# A minibinder against a DUF5666 protein

The target was a DUF5666 domain-containing protein from candidate division NC10, possibly a single domain of it.

Target sequence: MKLCKPFITLTVTIALIALGKAGPSPAADRDTAATPTEAAQGETAMVRTVVGTVTAVVPESNTLVVAVPTGKTDTLVVGASVTDQTVIKEGRTTKRLADLKVGDRVWMQFERVESGDIARTIVIK

Starting binder: SLPSEEEIREFLRSMRERAKLFRFKFARKGGNYLVAARDKSDRYYYFYFPPNYPRKTLEAYFRPFLA

The two are predicted to dock like this:
Amino acid sequence: MKLCKPFITLTVTIALIALGKAGPSPAADRDTAATPTEAAQGETAMVRTVVGTVTAVVPESNTLVVAVPTGKTDTLVVGASVTDQTVIKEGRTTKRLADLKVGDRVWMQFERVESGDIARTIVIK
Amino acid sequence: SLPSEEEIREFLRSMRERAKLFRFKFARKGGNYLVAARDKSDRYYYFYFPPNYPRKTLEAYFRPFLA
């Protein structure tokens, strides 16, 4: 029962508005991604920039997981692959994936492609 | 190899029983899977992950909610 029904309902509703949901705003019924943030949402179609907190570092798959507050009650959880071309830095110092810790505040630029999200630049704040 | 959509659905079923998250919803969006859920305080969480992630990597997305 728990697994049989959710995916179809989710596709129709969440897929259309989930990325841009700003939470309980003054126009909650009209709270879709297209209305308040449409220009930023479509900007640089494949490349996105977020600021968030590291919630997991997964060395065995070279993945960094970042929780990004997107509204008062909304959080986006993004995992990005860290490659040998990914620049990780703190101030002017180059760092490695192993230097990141859960709880670190980061600015992350990533490219969203068919195989997932690929980190381009990660700045530790 | 890539996990099938069925394997992703089985993983999410397990997460419903283990996580402090409710009302899981699952969709395919572009090249990724989108999962939405909420906690008991009505905070909403949106997870984007590729269809080819190993199970242990997928579990890391939900790690804060499992303890």
């Amino acid at each position: 029962m728990k697994l049989c029904k959710p995916f179809i309902t989710l596709t129709v509703t969440i897929a259309l508005i989930a990325l841009g949901k700003a939470g309980p705003s003054p126009a909650a019924d009209r709270d879709t991604a297209a209305t308040p943030t449409e220009a930023a949402q479509g900007e640089t179609a494949m490349v996105r920039t977020v600021v968030g907190t590291v919630t997991a570092v997964v060395p065995e798959s070279n993945t960094l997981v970042v929780a990004v507050p997107t509204g008062k009650t909304d959080t986006l959880v993004v995992g990005a692959s860290v490659t040998d071309q990914t620049v990780i830095k703190e101030g002017r110092t180059t760092k490695r994936l192993a230097d990141l810790k859960v709880g670190d505040r980061v600015w992350m630029q990533f490219e969203r492609v068919e195989s997932g999200d690929i980190a381009r630049t990660i700045v530790i704040k | 190899s890539l996990p099938s959509e069925e394997e992703i659905r089985e993983f999410l079923r397990s997460m419903r029983e283990r996580a402090k998250l409710f009302r899981f919803k699952f969709a395919r969006k572009g090249g990724n899977y989108l999962v939405a859920a909420r906690d008991k305080s009505d905070r909403y969480y949106y997870f984007y992950f590729p269809p080819n992630y190993p199970r242990k990597t997928l579990e890391a997305y939900f790690r804060p909610f499992l303890a």

Binding was never measured; all structures and outcomes here were computed predictions.

## The second helix and second strand

The first variant changed Y to S at position 61, in the binder's second helix. Y61 had packed against target V65, V77, V78 and G79 and hydrogen-bonded to the G79 backbone. Against the starting design, which served as the baseline, the variant showed a predicted loss in affinity. Serine only grazed V65 and V77, and the binder shifted. It was probably too small and polar to cover this valine-rich patch.

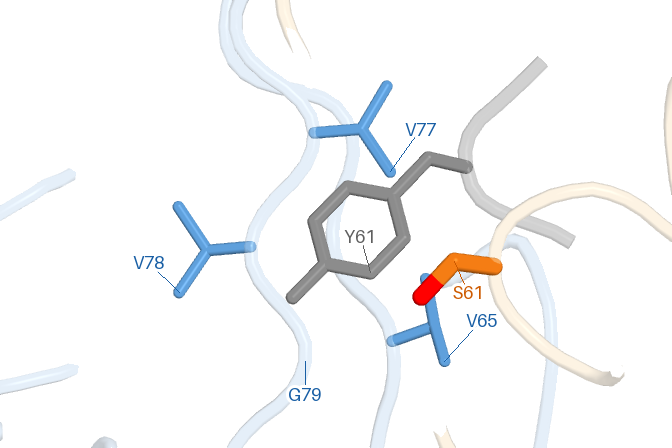
Y61S beside target V65, V77, V78 and G79, with the old side chain gray, the new one orange and target residues blue. Throughout, dashed lines are the polar contacts of just the one model drawn; the text follows the consensus of the predictions, so the two can differ.

N to W at position 32, in the second strand, replaced a residue that had only brushed target R112. In the predictions, this appeared to boost binding greatly, and the variant became the baseline. The binder settled differently, with W32 against target R112, G116 and D117 and binder P50 against target S115. The broad indole likely suited both the arginine side chain and the backbone exposed at glycine.

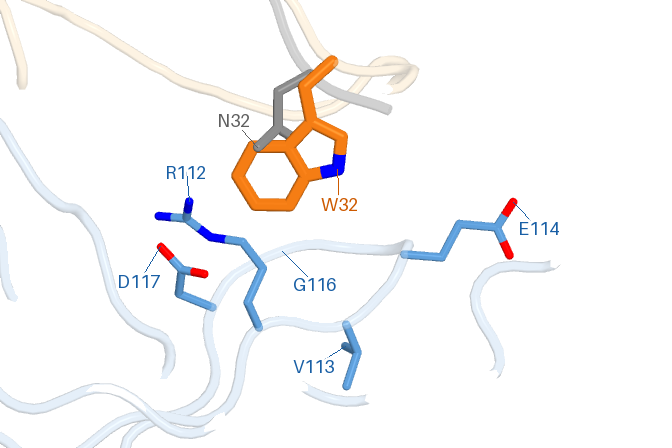
N32W with target R112, V113, E114, G116 and D117.

The next variant combined R to D at position 38 with T to P at position 57. R38, in the second strand, had no stable target contact; T57, in the second helix, had hydrogen-bonded to target S61 and packed against T63. With both substitutions, the binder was expected to bind far less tightly. No reliable bound arrangement emerged. Proline lacks threonine's hydroxyl and can disrupt a helix, but the charge reversal could also have been responsible.

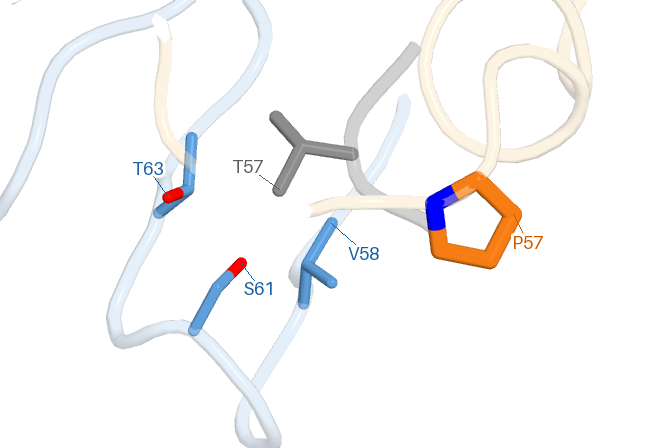
T57P with target V58, S61 and T63.

## Around the first strand

F to V at position 24 shortened a loop residue that had no persistent contact with the target. Predicted binding worsened sharply. Valine made no lasting contact either, yet the binder moved. The contacts offered no explanation, though the ring may have supported the binder's own fold.

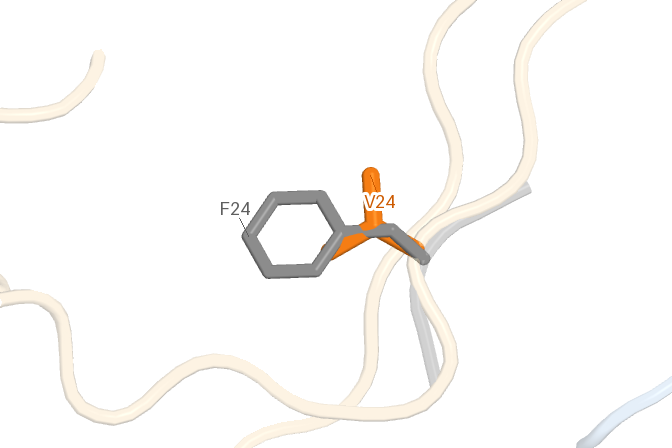
F24V, with no target residue close enough to draw.

K to L at position 25 altered the first strand. This lysine had packed against target L10 in the starting design but had no regular partner in the baseline. The variant showed essentially no change in predicted affinity and was not kept. Despite a shift in pose, leucine found no partner either, suggesting that the positive charge was dispensable.

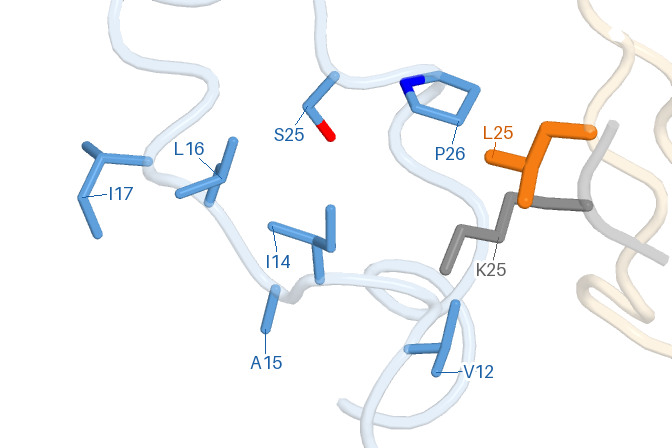
K25L with target V12, I14, A15, L16, I17, S25 and P26.

## Across the helices and sheet

R to Y at position 16 came together with A to I at position 60. R16, in the first helix, had no stable target contact, while A60, in the second, lay lightly against target A56, V58 and V65. In the model, the pair appeared to compromise binding severely. Y16 remained unengaged and I60 packed against target V58, T63 and V65, but the binder shifted and its T57 lost hold of target S61 and T63. Isoleucine may have wedged the helix aside, although neither substitution was tried alone.

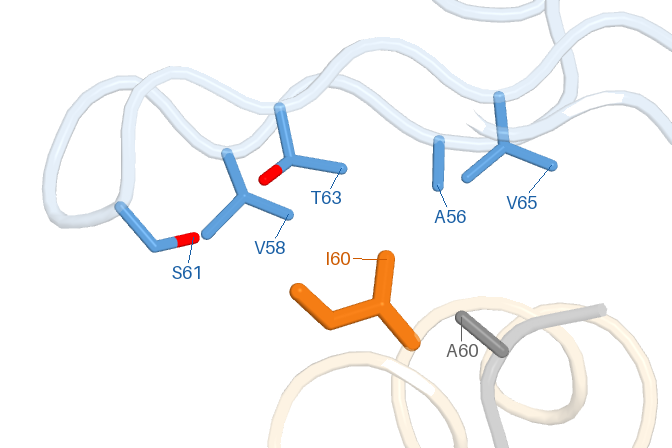
A60I with target A56, V58, S61, T63 and V65.

Another variant paired K to Q at position 25 with F to L at position 47. K25 had no steady partner; F47, in the third strand, had packed against target V77. This binder was expected to bind much less tightly. In the altered pose, Q25 was unengaged, L47 still met V77, and binder Y53 reached target G116. Leucine might have filled the space less well than a ring, but its effect could not be separated from glutamine's.

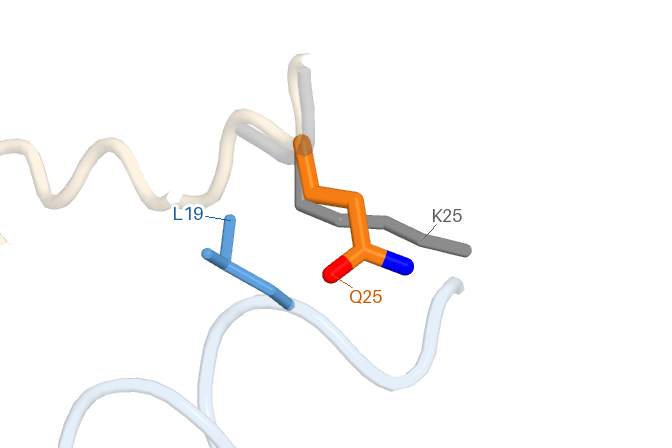
K25Q with target L19.

A to L at position 37 enlarged a second-strand residue that made no sustained target contact. Modelled binding worsened greatly. Leucine also stayed off the target, but the pose changed, separating binder Y46 from target L76 and binder Y61 from target V77. The extra bulk may have crowded the binder's own packing.

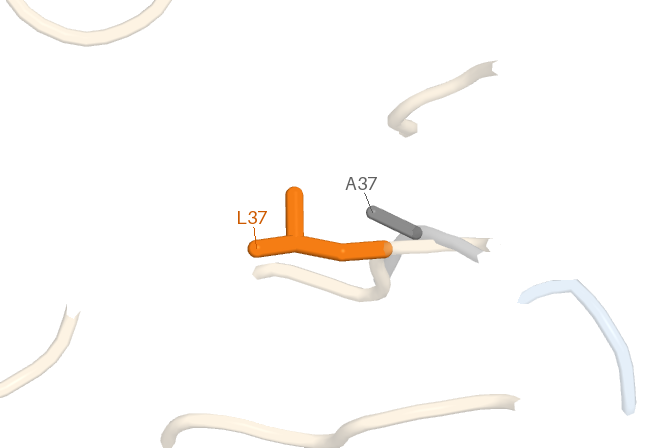
A37L, with no target residue near enough to show.

P to E at position 64 replaced a second-helix residue that rested on target T55. The variant showed a large predicted loss in affinity. Glutamate still reached T55, and binder Y53 and A60 gained packing on target G116 and V58, respectively. However, binder T57 lost target S61 and T63, and binder Y61 lost V65. Proline's rigidity may have kept the helix properly seated.

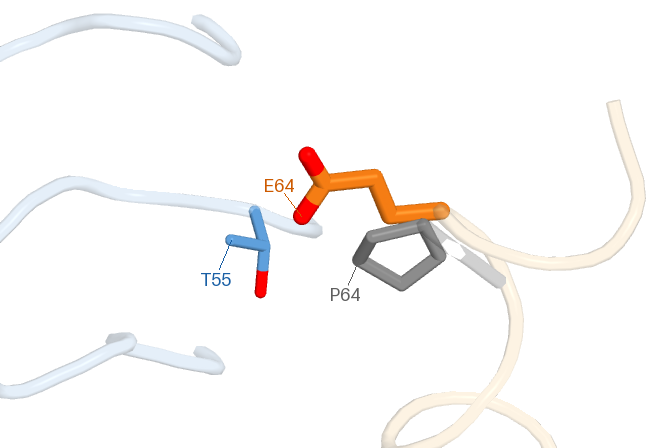
P64E with target T55.

Y to F at position 53 removed the hydroxyl from a loop residue that skimmed target T63, G79 and S115. By the calculations, this appeared to compromise binding. The binder shifted, and F53 kept only a faint contact with S115. The hydroxyl may have suited these polar surroundings, though no hydrogen bond to the target had been evident.

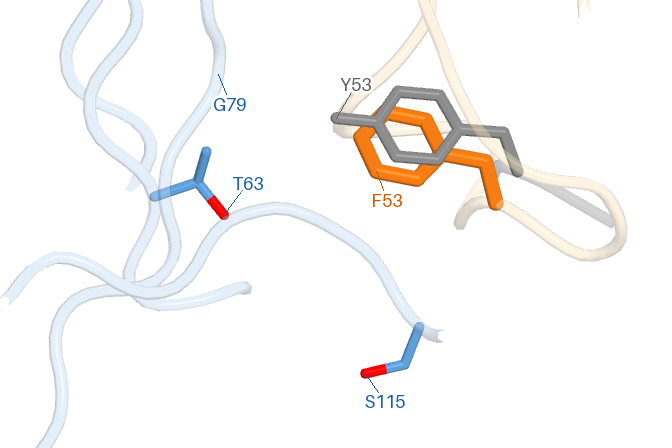
Y53F with target T63, G79 and S115.

A to I at position 37 again replaced the alanine that had no steady target contact. With isoleucine, the binder was expected to bind far less tightly. The new residue gained no partner, so the interface contacts did not explain the loss. Together with the leucine variant, this suggested that the binder had little room here.

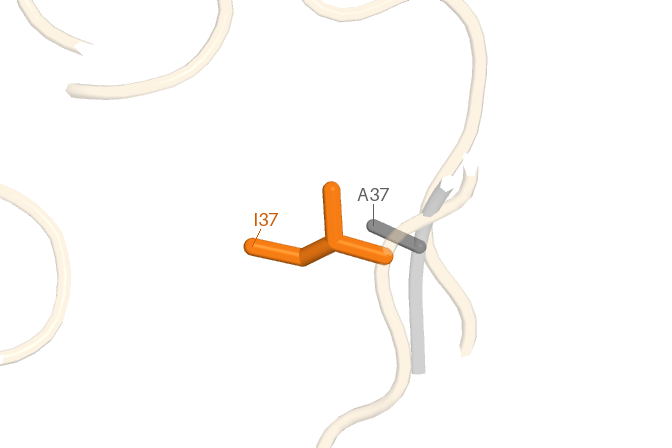
A37I, with no target residue within drawing range.

## The strands and their neighbours

Y to N at position 48 replaced a third-strand ring that lay against target R112. Predicted binding worsened. Asparagine hydrogen-bonded to R112, but the binder moved and its Y61 lost target V65. A hydrogen bond, which must compete with water, was apparently a poor exchange for aromatic packing.

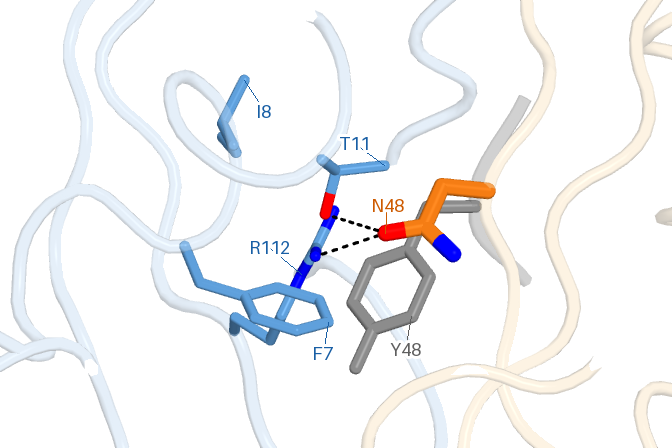
Y48N with target F7, I8, T11 and R112.

K to E at position 25 reversed the charge of the unpartnered first-strand lysine. The variant showed a computed loss in affinity. The pose changed, but glutamate made no lasting contact that could account for the result. Since leucine had been tolerated, gaining a negative charge was a likelier cause than losing the positive one.

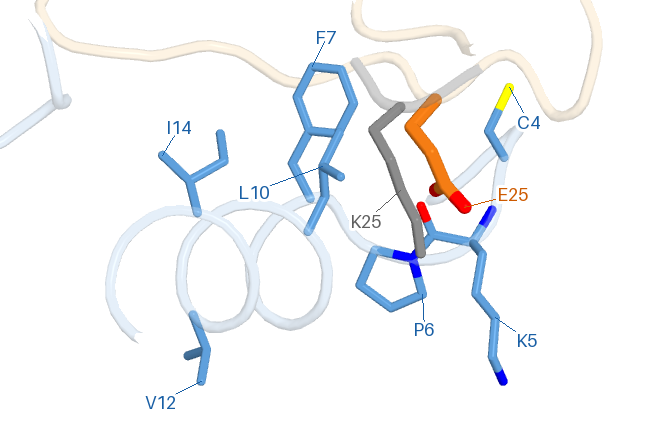
K25E with target C4, K5, P6, F7, L10, V12 and I14.

Y to M at position 46 altered the third strand where it paired with the target. Y46 had formed backbone hydrogen bonds with target T75 and V77 and packed against T11, V12, D74 and L76. In the predictions, the substitution appeared to compromise binding heavily. Methionine kept the backbone bonds but lost all that packing as the binder shifted. Strand pairing evidently needed support from a broad side chain.

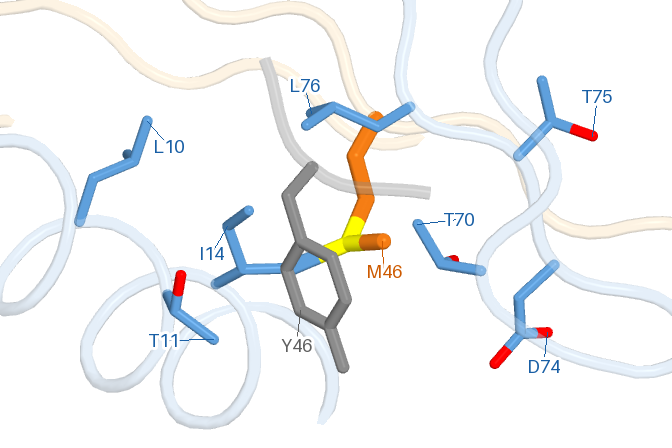
Y46M with target L10, T11, I14, T70, D74, T75 and L76.

## The aromatic face

Y to F at position 61 revisited the second helix, where the baseline tyrosine packed against target V65, V77 and G79 and hydrogen-bonded to the G79 backbone. With phenylalanine, the binder was expected to bind more tightly, and this variant became the baseline. The hydrogen bond disappeared, the ring kept its packing, and binder L34 gained contact with target T11. Alongside the serine result, this suggested that the ring mattered, while the hydroxyl may not have repaid the cost of shedding water.

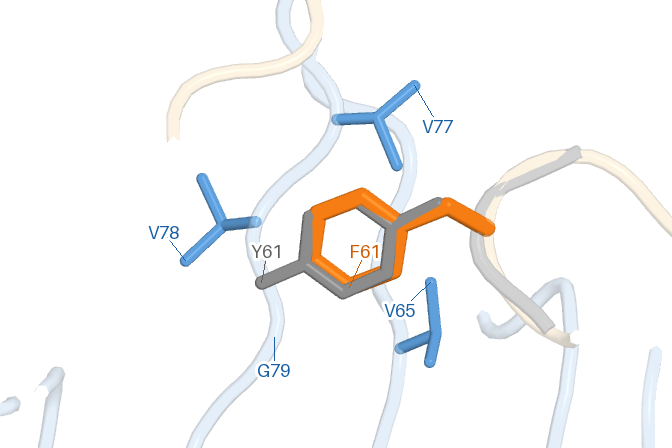
Y61F with target V65, V77, V78 and G79.

L to F at position 34 was combined with Y to F at position 45. L34, in the second strand, had packed against target I8 and T11, and Y45, in the third, against T75. Predicted binding improved, and both substitutions were kept. F34 had no steady target contact, while F45 stayed on T75. In the new pose, binder Y46 hydrogen-bonded to target T70 and packed against T75 instead of D74, and binder Y48 left target R112. Better seating of the strand may have helped, but neither substitution could be credited alone.

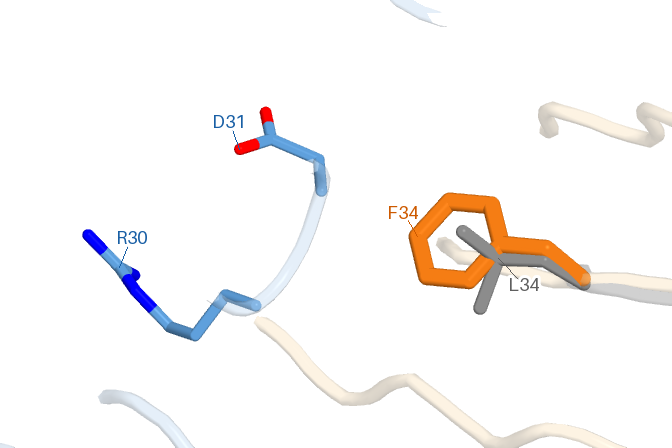
L34F with target R30 and D31.

## What the predictions favored

The best design carried N32W, L34F, Y45F and Y61F. Its modelled interface was confident, and its predicted binding far exceeded that of the starting design.

Final binder: SLPSEEEIREFLRSMRERAKLFRFKFARKGGWYFVAARDKSDRYFYFYFPPNYPRKTLEAFFRPFLA

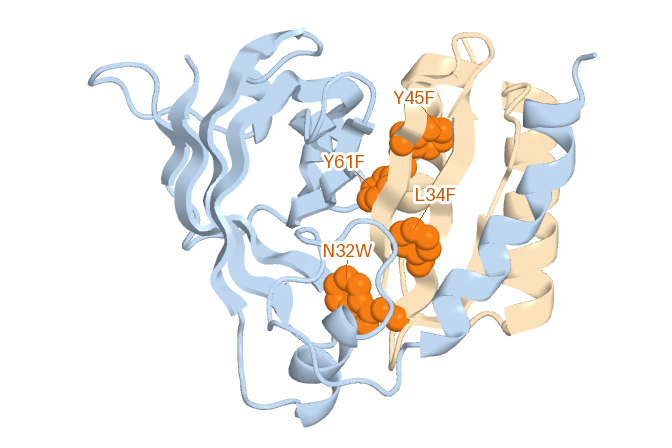
The final complex, with the target pale blue, the binder pale orange and the substituted side chains as orange spheres.

The predictions favored an aromatic binder strand, positions 44 to 47, running along target residues 73 to 77. Binder Y44 and Y46 supplied backbone hydrogen bonds to target T73, T75 and V77, with the Y46 ring packing on T75 and L76. Two further rings flanked this pairing: tryptophan at binder position 32 against target R112 and G116, and phenylalanine at 61 over target V65, V77 and G79. The second helix also kept a hydrogen-bonding threonine at 57 beside target S61 and T63, and a proline at 64 on target T55.

Elsewhere in the binder, the predictions favored retaining F24, a small residue at 37, and tyrosines at 48 and 53. They disfavored a negative charge at 25 or 64, and trading the rings at 46, 48 or 61 for slimmer side chains, even when hydrogen bonds were kept or gained.